Interviewer: What is the starting design, and how does it sit on its target?

The target, a low molecular weight phosphotyrosine protein phosphatase from Brachionus: MTKHSVLFVCLGNICRSPMGEAILHDLATKQGVRDNWLIDSAGTGGHEAGSRIYSGAQRVLKKYGINYEHIARQITPQDFDKFDLILGFDVDNIRNLERIKPKNSKAEIKLVNFFNEKRKNKNIEDPWYPDTNQAFEAVYTDCLEACKTLLNEYK

The starting 65-residue minibinder: MRKLSKEERKALRAIMRFAMEQVVDYGIYYERNPSEGNPAAIFALKMAEFYLELYKAVKEIDKSS

Predicted complex (target, then binder):
């Protein structure tokens, strides 16, 4: 029986949010607590639905020993009942999530970097449009720090 | 159609992302305000069409490289 449920959400669900999902999955597995967690990701837009994780994001995940797959999908109102914690990467994600959230949902919406003490509440910039290894590495670094804190706080 | 430079591809992706942000923004407004949201739904549709035209152009350019 899962104790914690988290959904990572960005615009397209091919770069930032699958990276957050993959990193948390990997850390939870290595700490022996994976079975306590429901972990998924989605996009505020539906334009990439059906796509696999973007090659730039996969390259960085594989560099750090993470083998992970995810099929992009658009967030639904039902996600706000399924997940207790919904994490956006930038303030635009948060704004859209608050507007989509059903009236009676108790899901908490926070930035990923709410949990990263080094970059508290800073945006994790979309790496897709610069499309550089450095941009994807920056996403990885922020997500790793945030996910470590998340696992510590949600035991 | 010529091959886009690295900077031109980056700029085009930024424009595509902006278009999709508008689709999401105005789509949400329409869903929350359906009796008031017809112009928002039209704008969201136009931005989705714009996104698709840019996507097609990128595919044609990449085939030419």
């Amino acid at each position: 029986m899962t104790k914690h449920s988290v959904l990572f959400v960005c615009l397209g669900n091919i770069c930032r949010s699958p990276m957050g999902e993959a990193i948390l999955h990997d850390l939870a597995t290595k700490q022996g607590v994976r079975d306590n967690w429901l972990i998924d990701s989605a996009g505020t837009g539906g334009h990439e639905a059906g796509s696999r994780i973007y090659s730039g994001a996969q390259r960085v995940l594989k560099k750090y020993g993470i083998n992970y797959e995810h099929i992009a999908r658009q967030i639904t109102p039902q996600d706000f009942d399924k997940f207790d914690l919904i994490l956006g990467f930038d303030v635009d994600n948060i704004r859209n999530l608050e507007r989509i959230k059903p009236k009676n949902s108790k899901a908490e919406i926070k930035l990923v970097n709410f949990f990263n003490e080094k970059r508290k509440n800073k945006n994790i910039e979309d790496p897709w449009y610069p499309d550089t290894n450095q941009a994807f590495e920056a996403v990885y670094t922020d997500c790793l720090e945030a996910c470590k804190t998340l696992l510590n706080e949600y035991k | 159609m010529r091959k886009l430079s690295k900077e031109e591809r980056k700029a085009l992706r930024a424009i595509m992302r902006f278009a999709m942000e508008q689709v999401v923004d105005y789509g949400i407004y329409y869903e929350r305000n359906p009796s008031e949201g017809n112009p928002a739904a039209i704008f969201a549709l136009k931005m989705a069409e714009f996104y698709l035209e840019l996507y097609k152009a990128v595919k044609e350019i990449d085939k030419s490289s």

Designer: All structures and binding changes here come from prediction, not experiment. The binder lays its first helix across the target. Its Lys10, Arg13, Ala14, Met16 and Arg17 meet the target loop running from Asp126 to Asp131. Midway, its Met20 touches target Leu11 and His47. Farther along, its Glu21, Val24, Asp25, Ile28 and Arg32 face the target helix spanning Asp92 to Ile100. From the binder's second helix, Tyr51 rests on target His47.

Interviewer: How does the first trial, R17M/I28V, fare?

Designer: It is disfavored by the calculation, and no reliable pose emerges. Methionine cannot keep Arg17's salt bridge to target Asp126, and valine shortens a side chain lying against target Asn96, Arg99 and Ile100. Either loss could be responsible.

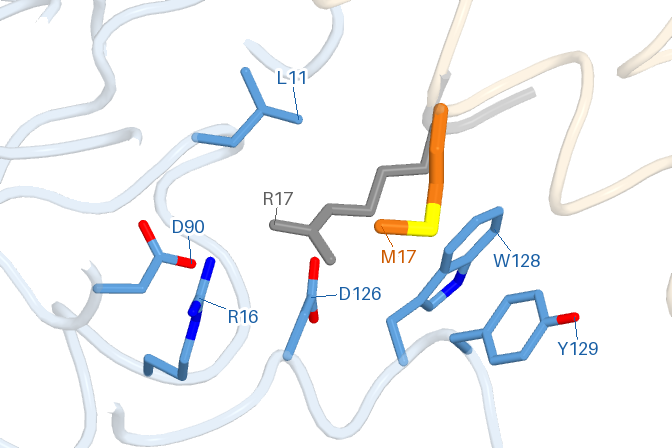
R17M near target Asp126 and Leu11, with the old side chain gray, the new one orange and target residues blue. Only one of the repeated predictions is pictured each time, with dashes for its possible hydrogen bonds; the text follows the consensus of the predictions, so the two can differ.

Interviewer: And I28E/Y51N?

Designer: The calculation disfavors it, again without a dependable pose. Glutamate puts a charge where Ile28 made hydrophobic contact, while asparagine removes the ring resting on target His47. The starting design stays.

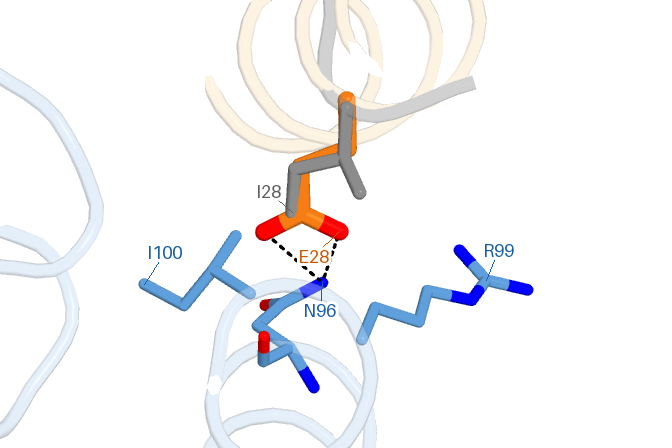
I28E beside target Asn96, Arg99 and Ile100.

Interviewer: What about R17H alone?

Designer: That is favored and becomes the current lead. His17 trades the salt bridge for a hydrogen bond to the same target Asp126, and also packs against target Leu11. A compact polar ring seems to suit a spot with both acidic and greasy neighbors. Binder Tyr55 also replaces Tyr51 against target His47.

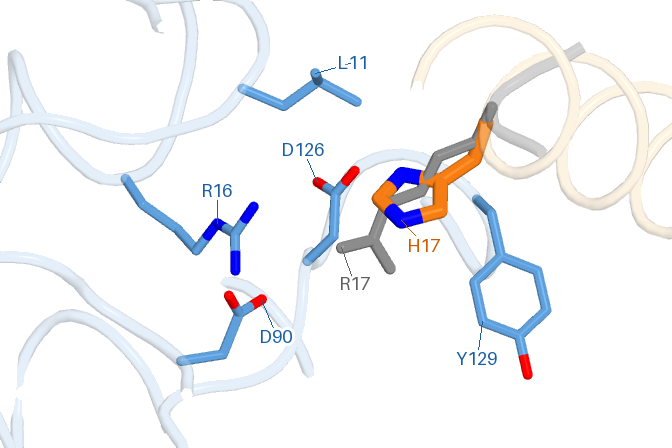
R17H with target Leu11 and Asp126.

Interviewer: What does R13M do?

Designer: It is strongly disfavored, leaving no trustworthy pose. Arg13 hydrogen-bonds to target Tyr54 and the backbone of Trp128, lies against Trp128 and Tyr129, and forms a salt bridge with Asp131. Methionine offers length but neither charge nor hydrogen-bond donors, so packing alone appears insufficient.

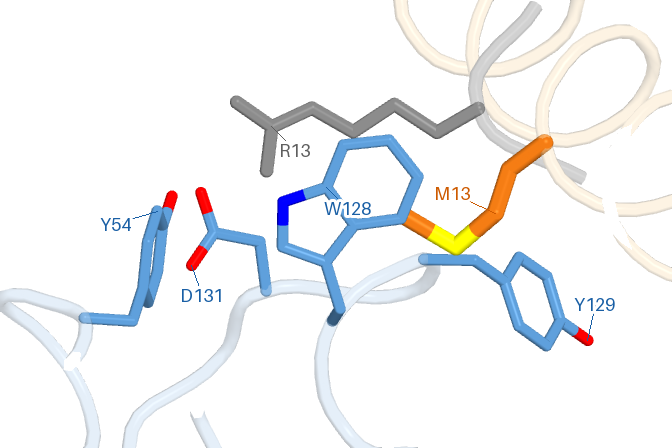
R13M laid onto the earlier pose, among target Tyr54, Trp128, Tyr129 and Asp131.

Interviewer: And R13V/R32K?

Designer: The calculation heavily disfavors this pair and cannot place it with confidence. Valine lacks Arg13's reach and polar tip. Lysine replaces Arg32, which in the current lead hydrogen-bonds to the backbone of target Arg99. The previous trial makes position 13 the likelier cause.

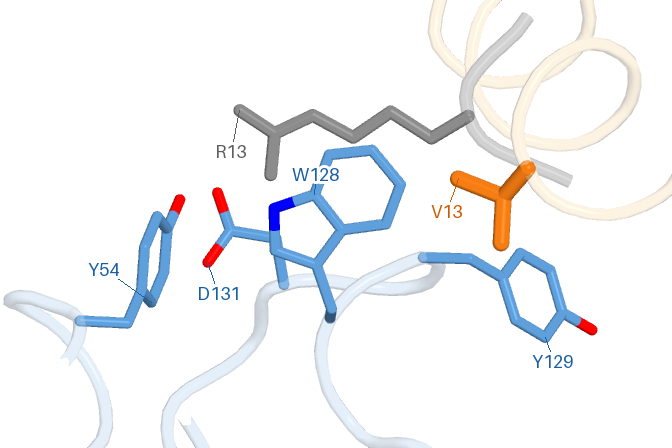
R13V overlaid on the earlier pose, near target Tyr54, Trp128 and Asp131.

Interviewer: How does I28N/Y55D compare?

Designer: It is disfavored, so the current lead holds. Asn28 still touches target Arg99 and Ile100 but loses Asn96. Asp55 lets go of target His47, where binder Tyr51 returns. Both substitutions swap a packing side chain for a more polar one, and either may carry the cost.

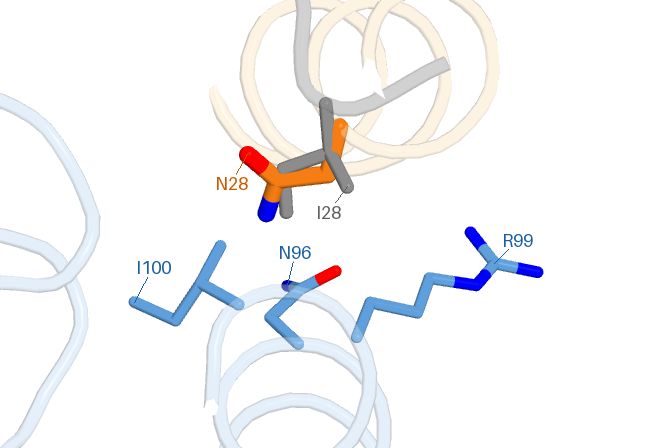
I28N with target Asn96, Arg99 and Ile100.

Interviewer: What happens with A14K/E21Q?

Designer: The calculation favors it, and both substitutions join the current lead. Glu21 touched target Leu11 but sat near the like charges of Asp90 and Asp92. Neutral Gln21 packs against Asp92 and hydrogen-bonds to Asn96, plausibly relieving repulsion. Lys14 keeps alanine's contact with target Tyr129 and may contribute too. Nearby, binder Asp25 gives up its bonds to target Arg99 and gains one to Asn96.

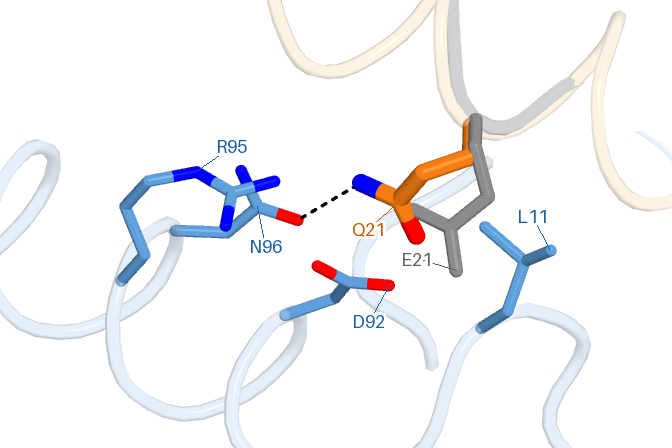
E21Q beside target Asp92 and Asn96.

Interviewer: And Q21H/I28Y?

Designer: It is disfavored by a wide margin. His21 touches target Leu11 and Asp92 but lacks the hydrogen bond to Asn96. Tyr28 keeps only target Arg99, losing Asn96 and Ile100. These rings may fit the target helix poorly, though their effects cannot be separated.

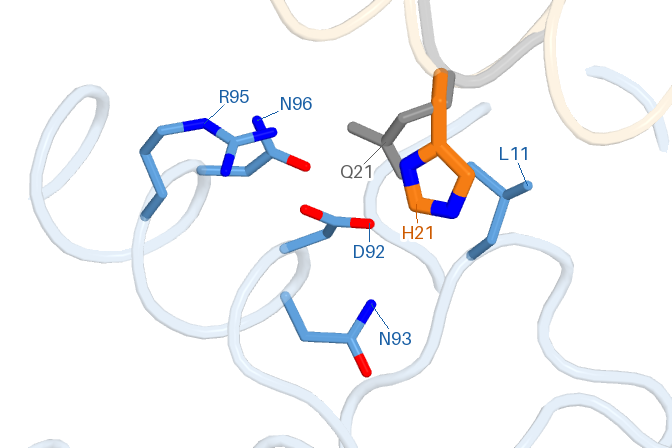
Q21H with target Leu11, Asp92 and Asn96.

Interviewer: What comes of K10A/D25E?

Designer: The calculation is essentially indifferent, so neither is kept. Ala10 only grazes target Tyr129 and Pro130, where lysine packed. The longer Glu25 forms salt bridges with target Arg99 as well as Arg95, but the hydrogen bonds from binder positions 21 and 25 to target Asn96 disappear. Gains and losses may cancel.

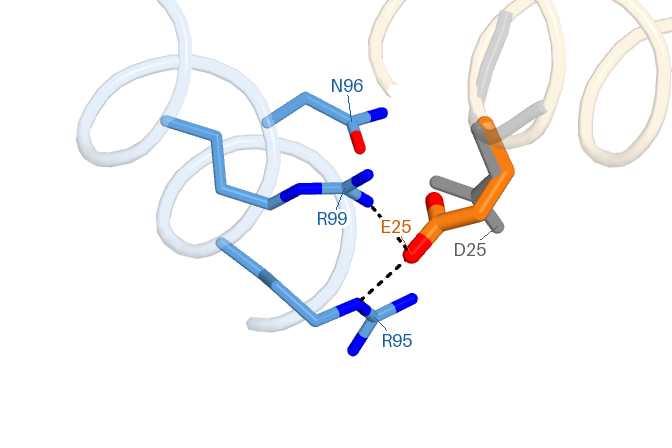
D25E near target Arg95, Asn96 and Arg99.

Interviewer: How about R13D/Y51K?

Designer: That is sharply disfavored, with no credible pose. Aspartate removes Arg13's network and would put a negative charge near target Asp131. Lysine also takes away the ring then touching target His47, so the charge reversal is not tested alone.

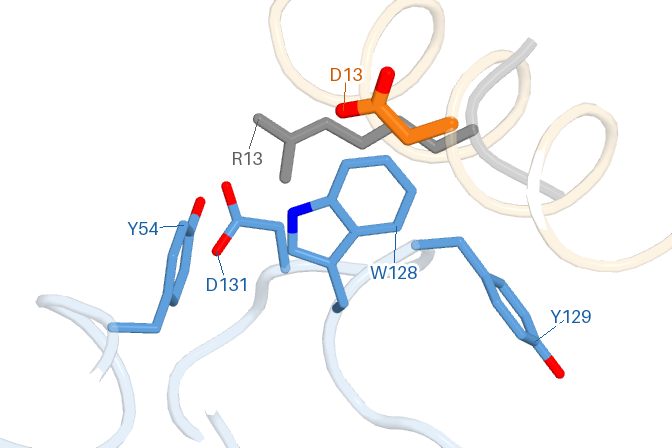
R13D laid onto the earlier pose, near target Tyr54, Trp128 and Asp131.

Interviewer: And K10V/R32N?

Designer: This pair is favored by the calculation and carried forward. Val10 keeps contact with target Tyr129, though not Pro130. Arg32 was by now only brushing target Arg99, whereas Asn32 hydrogen-bonds to its backbone. Removing a positive charge beside that arginine may help, and binder Asp25 regains its salt bridge to it. Binder Tyr55 also returns to target His47. Neither substitution can take sole credit.

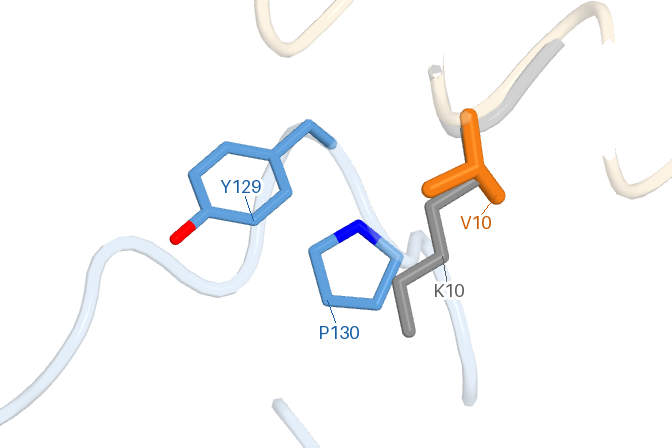
K10V beside target Tyr129 and Pro130.

Interviewer: Where does Q21E/V24I land?

Designer: It is strongly disfavored. Glu21 retains the hydrogen bond to target Asn96 but brings negative charge back beside Asp92. The larger Ile24 adds target Gly45 to valine's contacts with Thr44 and Asn96, while binder Asp25 loses its bond to Asn96. Repulsion, crowding or both could explain the drop.

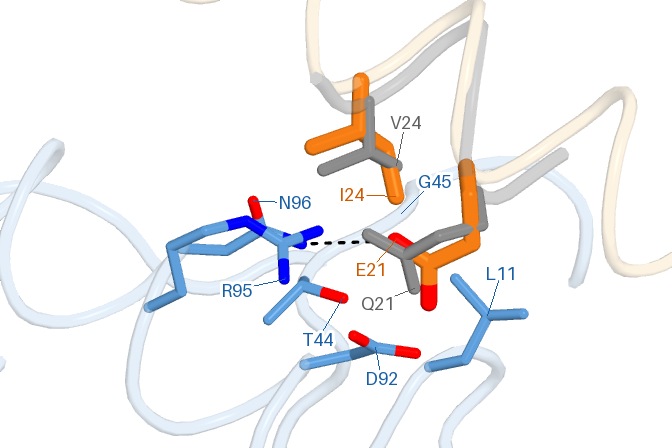
V24I and Q21E with target Thr44, Gly45, Asp92 and Asn96.

Interviewer: What about V10K/Q21F?

Designer: The calculation disfavors it. Lys10 recovers target Pro130, but Phe21, while still against target Asp92, cannot hydrogen-bond to Asn96. Binder Val24 also slips off Asn96, and His17 off target Tyr129. An amide probably suits position 21 better, although undoing Val10 may matter too.

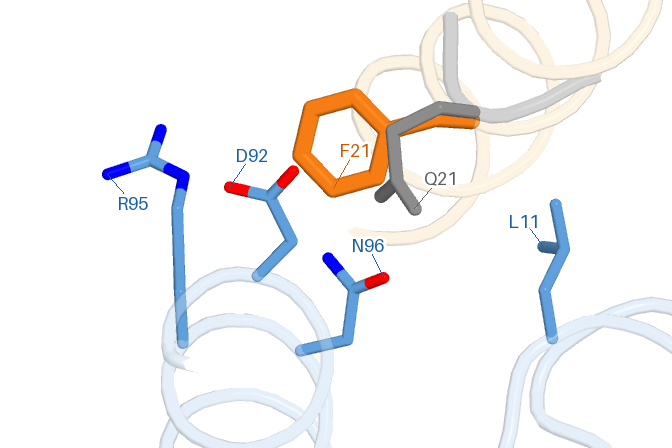
Q21F near target Asp92 and Asn96.

Interviewer: And R13I/V24H?

Designer: It is heavily disfavored, and the pose becomes uncertain. Isoleucine can make none of Arg13's polar bonds, and histidine puts a bulkier, polar ring where Val24 nestled against target Thr44 and Asn96. The result matches the other Arg13 replacements, so it says little about histidine.

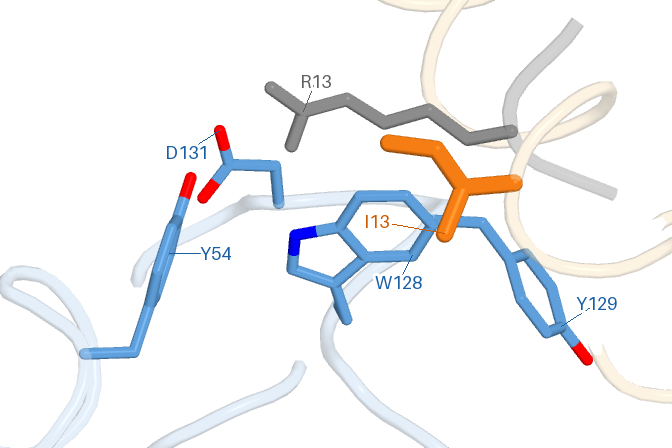
R13I overlaid on the earlier pose, among target Tyr54, Trp128, Tyr129 and Asp131.

Interviewer: How does K6R/I28A do?

Designer: The calculation disfavors it, and the current lead stands. Lys6 only skimmed target Thr132, while Arg6 gains a hydrogen bond to the backbone of Pro130. But Ala28 reaches only target Arg99, giving up Asn96 and Ile100. That lost packing may outweigh the new bond.

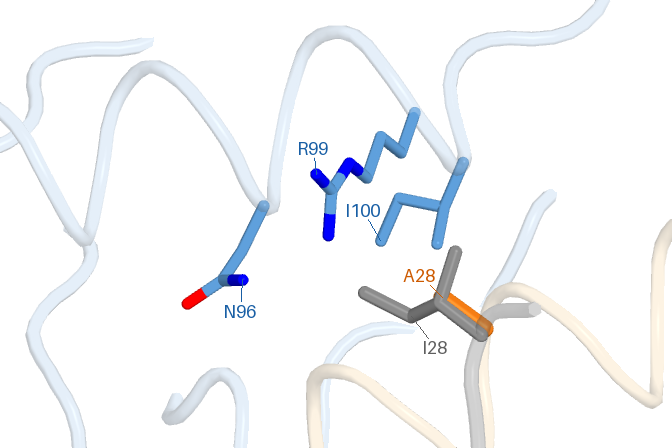
I28A with target Asn96, Arg99 and Ile100.

Interviewer: And S5T/F18D?

Designer: It is favored, and both are kept. Binder position 5 lies in a loop and position 18 in the first helix, and neither touches the target steadily before or after. Binder Asp25 even loses its salt bridge to target Arg99. The contacts do not explain this gain.

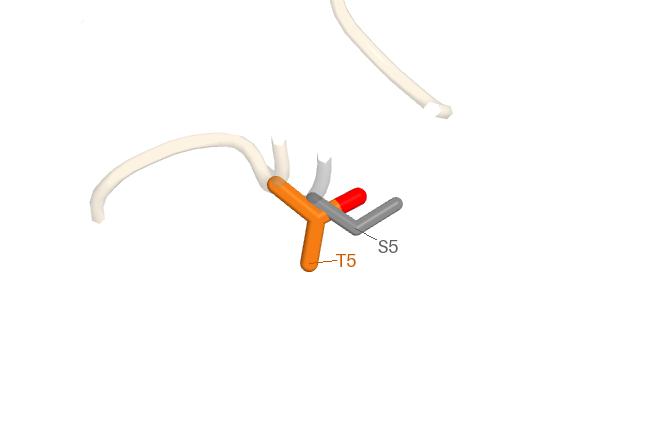
S5T, with no target residue close enough to be drawn.

Interviewer: Which design comes out best overall?

Designer: The one just reached, carrying S5T/K10V/A14K/R17H/F18D/E21Q/R32N. The calculation favors it far above the start, and its predicted interface is confident.

Its sequence: MRKLTKEERVALRKIMHDAMQQVVDYGIYYENNPSEGNPAAIFALKMAEFYLELYKAVKEIDKSS

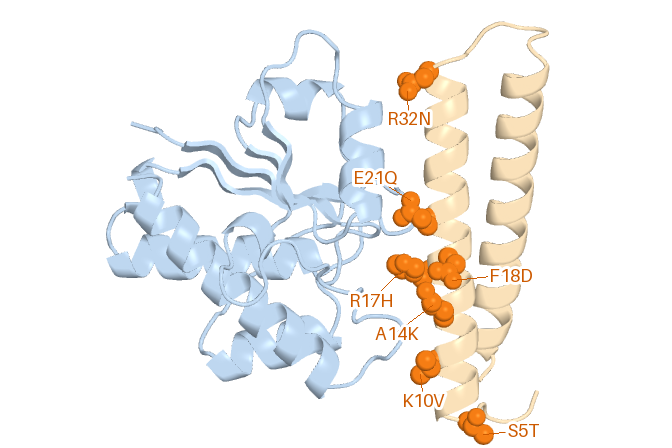
The final complex, target pale blue and binder pale orange, with side chains that differ from the start as orange spheres.

Interviewer: So what does this target want from a binder?

Designer: The predictions favor a helix anchored by Arg13, whose charged tip links target Tyr54, Trp128 and Asp131. Around it, binder Val10, Lys14 and Met16 cover the target's Trp128 to Pro130 stretch. They favor histidine over arginine at 17, bonding to target Asp126 while touching Leu11, and a neutral amide at 21 between target Asp92 and Asn96.

The preferred design also keeps a small valine at 24, an acid at 25 for target Arg95, and isoleucine at 28 across target Asn96, Arg99 and Ile100. Its Asn32 bonds to the backbone of target Arg99, while Met20 and a second-helix tyrosine cover target His47.

Above all, the predictions argue against replacing Arg13. They also discourage an acid or ring at 21, enlarging 24, and smaller, polar or aromatic residues at 28, though that evidence comes from paired substitutions.